Scientist: The binder, a nanobody, covers a patch of strands and neighboring loops on a fibronectin type III domain-containing protein from Clostridium perfringens.

The target sequence is AYINAIKVMNDDNVKDENIKIATNTLNQAALGLKENPLTTPPDVGDARVEAIGIESSTLMLRWTLVPDAASYNVYRVDNLTGEEILLTNTTSLYYRVSDLAPGVTYTFKVKAINKNGIEGALPSINVTTKFILDKERPSDVKN

The starting nanobody is DVQLQASGGGSVQAGGSLRLSCVASQNIGSDDYMGWYRQVPGSQRERVALIIDDYIEYAGSVEGRFTISRDNAKNSIYLQMNNLKPEDSAVYYCRADTWGEYWGQGTQVTVSS

Backbone model:
């Protein structure tokens, strides 16, 4: 929100002065908003997320370091509702996701959290788990 | 593109040991996924061990007998296989996930009873 530092407006000379003050106040507020650390999300830059070690019921997410991050939130996105379901908060650069259904496409998001608690999202990823081919393992374990 | 070259396979008797090596053609970061997989004819390739940073995981059938390790200076991972059993016989493959999924050529391990 911008703050309008307006003096009393009962005078024509005050009117012109108030326009200059309001213009300067808006310019300073815009500059402050760009640089305000209390509301500024972390600069995620070119940080990326990758799904690795993909199996039928598990995978690992890993991502590149965001220098401003104090931690990361990892979400699975419900494909029907768009709801972001929090899986973990971690200071690591990877997370093992388990209990997934085979052959299903999942969407994951990682958000860097700076020291002021502001989130910055890395690009989301879609990943499909491997299909279970039980019929091709007649003598082996069924799971 | 990353090229992976696995080596160290061979024939041993049950109870023996082998050490597999996998060398990457270019730098693989400690935050990249690397792992060993194995496959017998007619079966799916199964994961034996993985390593990413300090995180290591083994298949239950090999835990306590196999050890994965990494030498980042040589862009290499290793699989020390002790107390080998006939059911460990397979073609072993190394894998790297580094902004893409890459596989090495297999190396045959044969354990005779």
């Amino acid at each position: 929100a911008y703050i309008n530092a307006i003096k009393v407006m009962n005078d024509d000379n005050v009117k012109d002065e108030n326009i200059k003050i309001a213009t300067n106040t808006l310019n300073q507020a815009a500059l402050g908003l760009k640089e305000n650390p209390l509301t500024t999300p972390p600069d995620v830059g070119d940080a990326r997320v990758e799904a690795i070690g993909i199996e039928s019921s598990t995978l690992m997410l890993r991502w590149t370091l965001v220098p401003d991050a104090a931690s990361y939130n990892v979400y699975r996105v419900d494909n029907l509702t768009g709801e972001e379901i929090l899986l973990t908060n971690t200071t690591s650069l990877y997370y093992r996701v388990s209990d997934l259904a085979p052959g299903v496409t999942y969407t994951f998001k990682v958000k860097a959290i700076n020291k002021n608690g502001i989130e910055g999202a890395l690009p989301s990823i879609n990943v499909t788990t491997k299909f279970i081919l039980d019929k091709e393992r007649p003598s082996d374990v069924k799971n | 593109d990353v090229q992976l070259q696995a080596s160290g396979g061979g024939s041993v008797q049950a109870g023996g040991s082998l050490r597999l090596s996998c060398v990457a053609s270019q730098n693989i970061g400690s935050d990249d996924y690397m792992g060993w997989y194995r496959q017998v004819p007619g079966s799916q390739r199964e994961r034996v061990a993985l390593i990413i940073d300090d995180y290591i995981e083994y298949a239950g059938s090999v835990e306590g007998r196999f050890t994965i390790s990494r030498d980042n200076a040589k862009n290499s991972i290793y699989l020390q296989m002790n107390n080998l059993k006939p059911e460990d016989s397979a073609v072993y493959y190394c894998r790297a996930d580094t902004w893409g999924e890459y596989w090495g050529q297999g190396t045959q391990v044969t354990v005779s009873s």

Colleague: Numbering runs sequentially along each chain, without an antibody scheme. Every structure and outcome here is a model's prediction, not an experimental measurement. Each candidate is compared with the template, the best design so far.

Scientist: What happens with E57K+D97N? The binder's E57, in CDR2, forms a salt bridge with target R96. Its D97, in CDR3, rests on target I52 and hydrogen-bonds to the G53 backbone.

Colleague: It scores far below the template, with no reliable placement on the target. Lysine would put a positive charge beside R96, a plausible cause, though N97 may contribute.

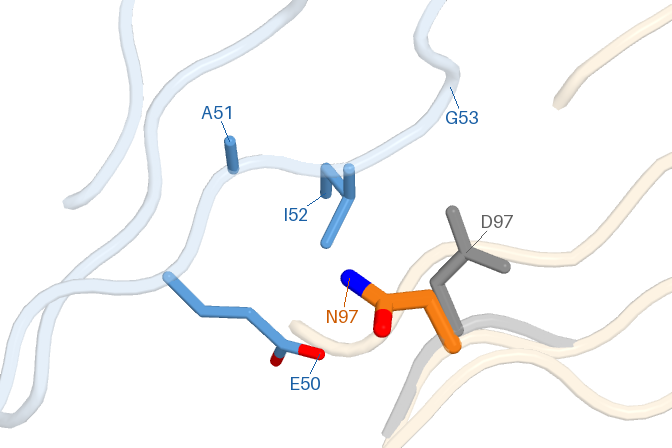
D97N is overlaid on the template's pose near target E50, A51, I52 and G53, with the old side chain gray, the new one orange and target residues blue. Only one of the repeated predictions is pictured each time, with dashes for its possible hydrogen bonds; the text counts only contacts that most of the models share.

Scientist: And R95I+W99R, both in CDR3? R95 lies against target G53, while W99 spreads over R48, V49, E50, R62 and T64.

Colleague: The score is about level, so the template stays. The binder shifts, and neither new residue keeps a stable contact. The tryptophan's broad footprint seems dispensable.

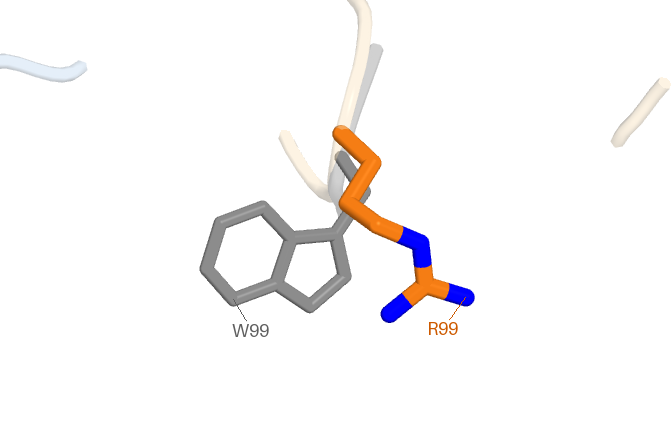
W99R is shown with the old binder overlaid on the new pose and no target residue near enough to draw.

Scientist: What about D32T? That CDR1 aspartate pairs with target R62.

Colleague: This candidate is superior by the score and becomes the template. T32 has no lasting contact, and the pose moves. Giving up the salt bridge may let the binder settle differently, but the contacts don't explain the gain.

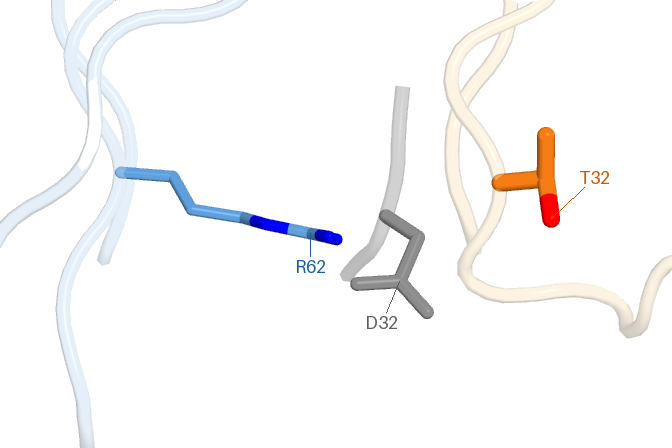
D32T is shown with target R62.

Scientist: How does Y33F+Y55K fare? Y33, in CDR1, sits on target I52 and G53, and Y55, in CDR2, on M60 and Y94.

Colleague: It scores below the template. Both replacements keep those partners, but in a shifted pose the binder's R47 stops packing on R96, while its Q44 reaches L133. Either the missing hydroxyl at 33 or the missing ring at 55 could be responsible.

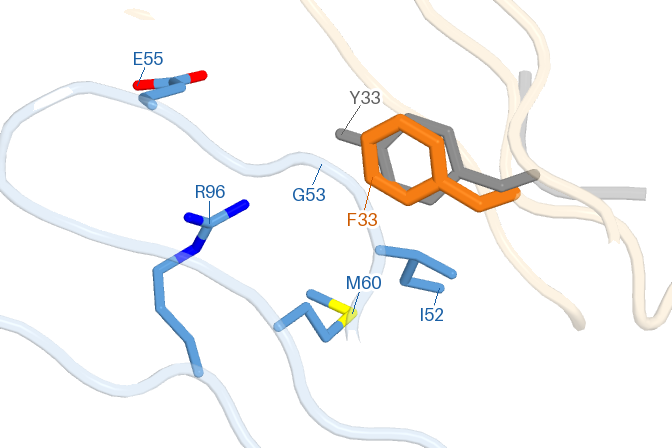
Y33F is shown with target I52, G53, E55, M60 and R96.

Scientist: Take D31S+E57K. In CDR1, D31 makes a backbone hydrogen bond with target R62, and E57 both leans on R96 and pairs with its charge.

Colleague: That is far inferior by the score, and the model cannot dock it confidently. Both candidates carrying E57K behave this way, which suggests repulsion from R96, although neither isolates it.

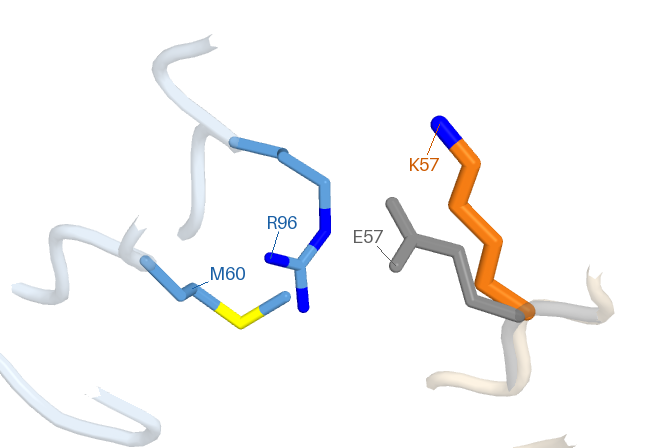
E57K is overlaid on the template's pose beside target M60 and R96.

Scientist: What of Y33L+R95Y? Y33 covers target I52 and G53, and R95 touches G53 and hydrogen-bonds to the I54 backbone.

Colleague: It roughly ties, leaving the template unchanged. L33 packs against I52 and M60, Y95 only grazes G53, and the binder's L50 loses M60. Leucine may supply enough nonpolar surface to stand in for the ring, at least in this pairing.

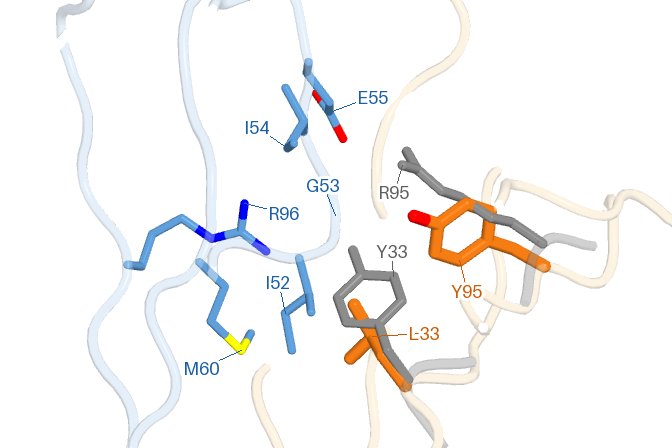
Y33L+R95Y is shown with target I52, G53, I54, E55, M60 and R96.

Scientist: Suppose we make D31Q+L50R. D31 has its backbone bond with target R62, and L50, in CDR2, rests on M60.

Colleague: The candidate scores far below the template. Q31 keeps that bond and adds contacts with L93 and Y94, while R50 forms a salt bridge with E55. But the pose changes: the binder's framework Y37 loses E55, and its Y33 loses G53. The arginine may compete for E55, disrupting more than it adds.

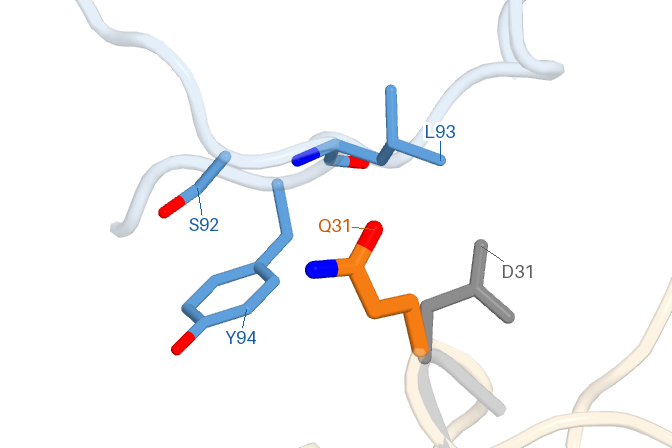
D31Q is shown near target S92, L93 and Y94, with the old binder overlaid on the new pose.

Scientist: And Y55E+R95I? Y55 lies across target M60 and Y94, while R95 holds G53 and the I54 backbone.

Colleague: By the score it is far inferior, and no convincing pose emerges. R95I appears earlier in a level candidate, though on another template, so suspicion falls on glutamate, whose charge suits a methionine and an aromatic ring poorly.

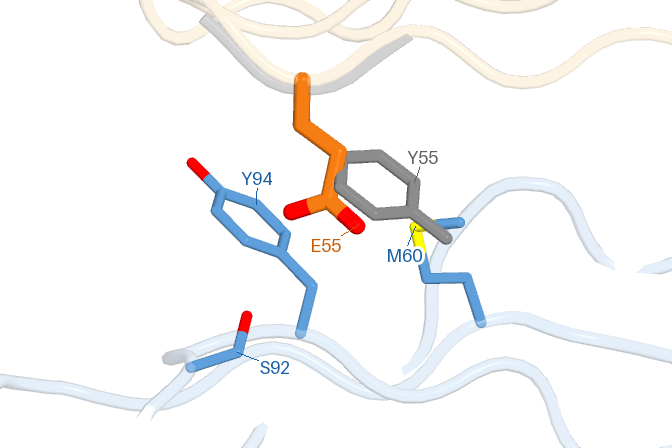
Y55E is overlaid on the template's pose near target M60, S92 and Y94.

Scientist: What does Y33H do to the tyrosine's place on target I52 and G53?

Colleague: It scores far below the template. H33 retains only I52, the binder moves, and its Y37 no longer packs on E55. Histidine is smaller and more polar, so it probably covers this nonpolar spot less well.

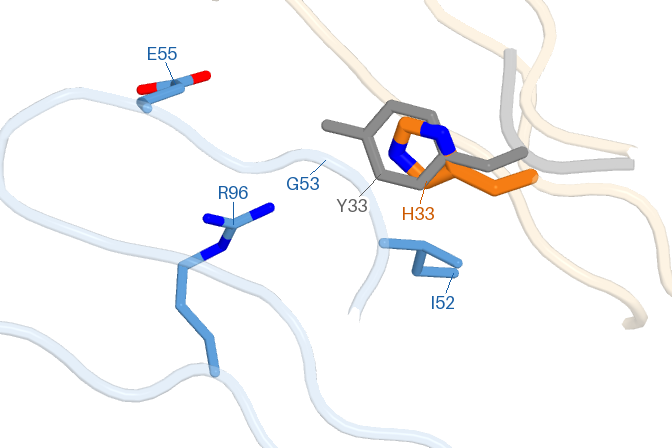
Y33H is shown with target I52, G53, E55 and R96.

Scientist: Consider Y55L+D97Y. Y55 contacts target M60 and Y94, and D97 hydrogen-bonds to the G53 backbone.

Colleague: This one is far inferior by the score, with its placement uncertain. A bulky ring at 97 could crowd the target loop, and leucine offers less flat surface at 55. Their effects can't be separated.

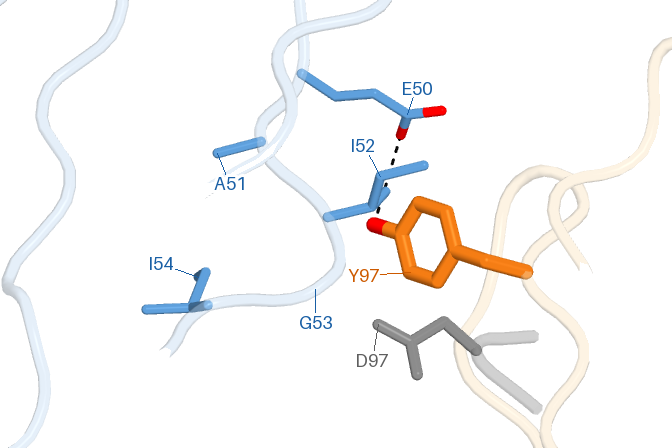
D97Y is shown with target E50, A51, I52, G53 and I54.

Scientist: How about G29P+I52M? G29, in CDR1, has no regular partner. The binder's I52, in CDR2, touches the target's I52, R62 and Y94.

Colleague: It scores above the template, and both mutations carry forward. P29 makes no stable contact, and M52 packs on R62 and Y94. As the pose adjusts, the binder's Q44 gains a hydrogen bond to S56, while its L50 leaves M60 and its D53 loses a bond to Y94. Proline may stiffen CDR1, or flexible methionine may fit better.

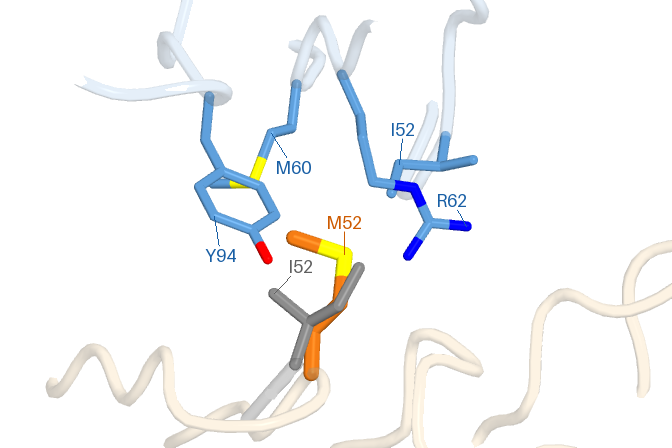
The binder's I52M is shown with target I52, M60, R62 and Y94.

Scientist: What comes of Y33H+Y55D? These tyrosines cover target I52 and G53, and M60 and Y94, respectively.

Colleague: The result is far inferior by the score, with no dependable pose. Y33H is already costly alone, and aspartate probably strips away more nonpolar packing.

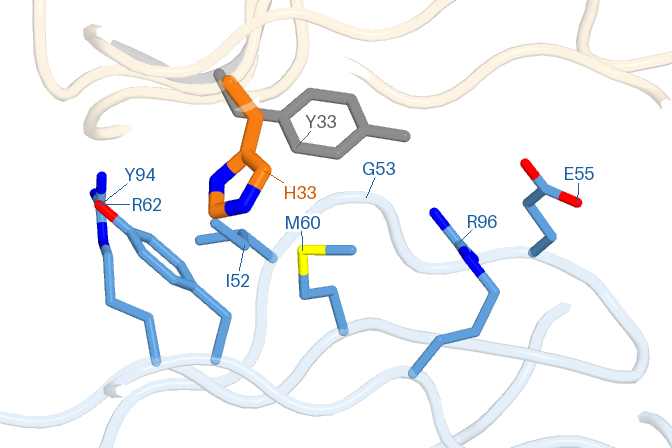
Y33H is overlaid on the template's pose among target I52, G53, E55, M60, R62, Y94 and R96.

Scientist: And M52P+Y55L, both in CDR2? M52 rests on target R62 and Y94, and Y55 on M60 and Y94.

Colleague: The pair scores far below the template. P52 merely brushes R62, L55 lies on R62 and Y94 instead of M60 and Y94, and the binder's Q44 loses S56. Shorter side chains likely thin the packing, and proline may also distort the backbone.

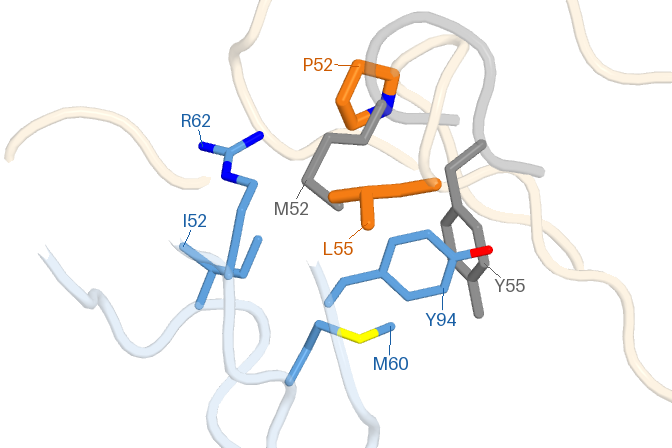
M52P+Y55L is shown with target I52, M60, R62 and Y94.

Scientist: What about L50I+W99K? L50 only skims target M60 and R96, and W99 by now has no consistent contact.

Colleague: By the score this is superior, so it becomes the template. I50 lightly touches R96, K99 has no stable partner, and the binder's Y33 gains M60. Isoleucine's branching may help seat that tyrosine, or lysine may suit an exposed position better than tryptophan. Neither can take sole credit.

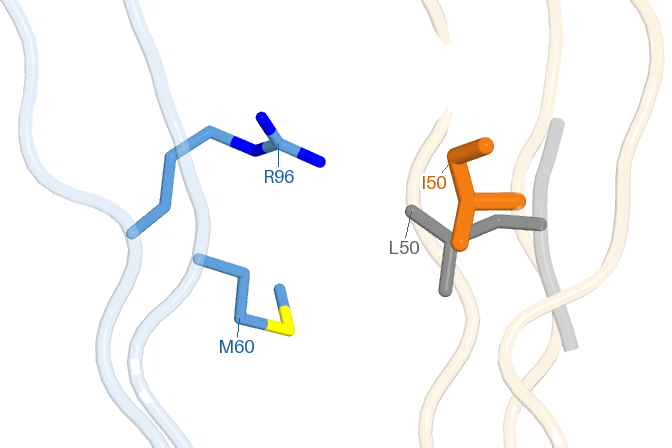
L50I is shown with target M60 and R96.

Scientist: Take Y33A+Y55F. Y33 now packs on target I52, G53 and M60 and hydrogen-bonds to R96, while Y55 remains on M60 and Y94.

Colleague: It scores far below the template and finds no trustworthy pose. Alanine removes both the ring and its hydrogen bond, the likelier cause, since phenylalanine at 55 drops only a hydroxyl.

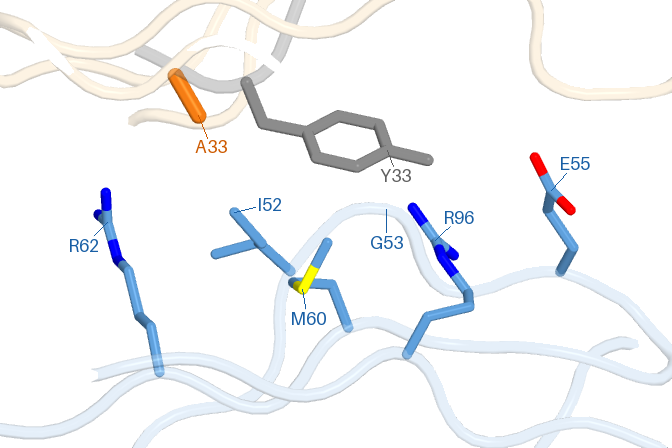
Y33A is overlaid on the template's pose among target I52, G53, E55, M60, R62 and R96.

Scientist: How does D97Q do? The aspartate hydrogen-bonds to the backbone of target G53.

Colleague: It is inferior by the score. Q97 keeps the bond and adds packing on target I52, while the binder's M52 trades M60 for that same isoleucine. The extra contacts don't help, so aspartate's short reach or its charge probably matters.

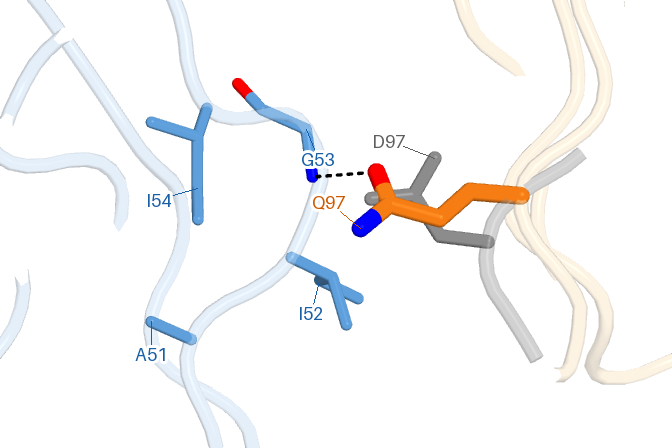
D97Q is shown with target A51, I52, G53 and I54.

Scientist: And I50E+D97M? I50 just reaches target R96, and D97 has its bond to G53.

Colleague: That scores far below the template, without a credible docked arrangement. Methionine's side chain cannot properly replace the hydrogen bond, and glutamate at 50 might be repelled by target E55, despite the nearby R96.

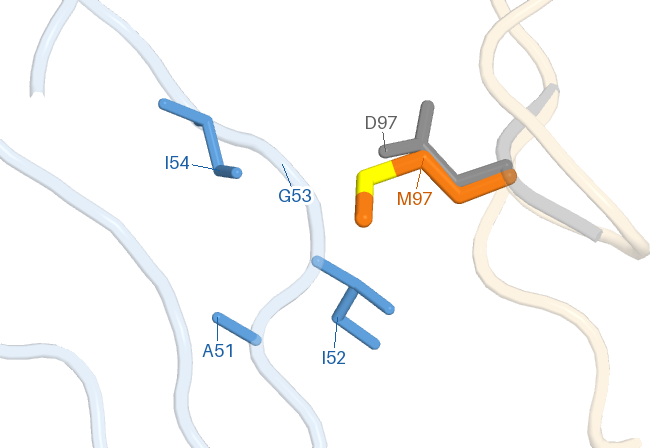
D97M is overlaid on the template's pose beside target A51, I52, G53 and I54.

Scientist: Which design is best overall?

Colleague: The one carrying G29P+D32T+L50I+I52M+W99K. It scores far above the start, and its predicted interface is confident.

Its sequence is DVQLQASGGGSVQAGGSLRLSCVASQNIPSDTYMGWYRQVPGSQRERVAIIMDDYIEYAGSVEGRFTISRDNAKNSIYLQMNNLKPEDSAVYYCRADTKGEYWGQGTQVTVSS

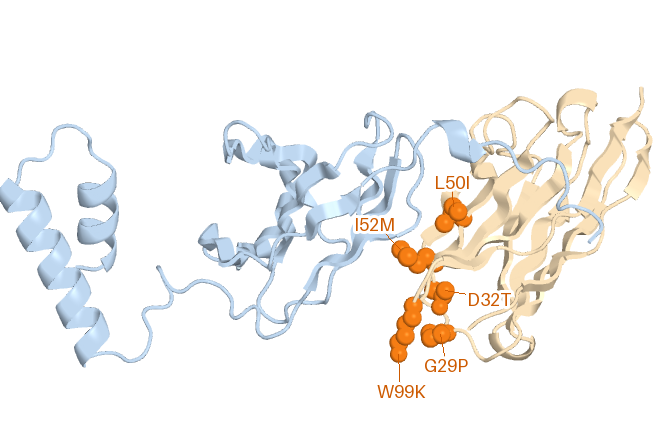
The whole final complex shows the target in pale blue, the binder in pale orange and the side chains that differ from the start as orange spheres.

Scientist: So what does this target want from a binder?

Colleague: The predictions favor nonpolar cover over target I52, G53, M60 and Y94, supplied by the binder's Y33, M52 and Y55. Position 33 seems to need a sizable hydrophobic side chain, with tyrosine also bonding to R96. Every candidate replacing Y55 scores below its template, though always with a second mutation.

Around that core, they favor an acid at binder position 57 facing target R96, and a short aspartate at 97 bonding to the G53 backbone. The binder's Y37 and R47 hold target E55, its Q39 and Q44 reach K135 and S56, and its E101 pairs with K130, though no mutation tests these directly. Binder positions 32, 95 and 99 appear more forgiving.

The changes to avoid, by these predictions, are a small or polar residue at 33, a charge at 50 or 55, lysine at 57 and a longer side chain at 97. Most of those warnings rest on paired mutations, and only Y33H and D97Q are isolated.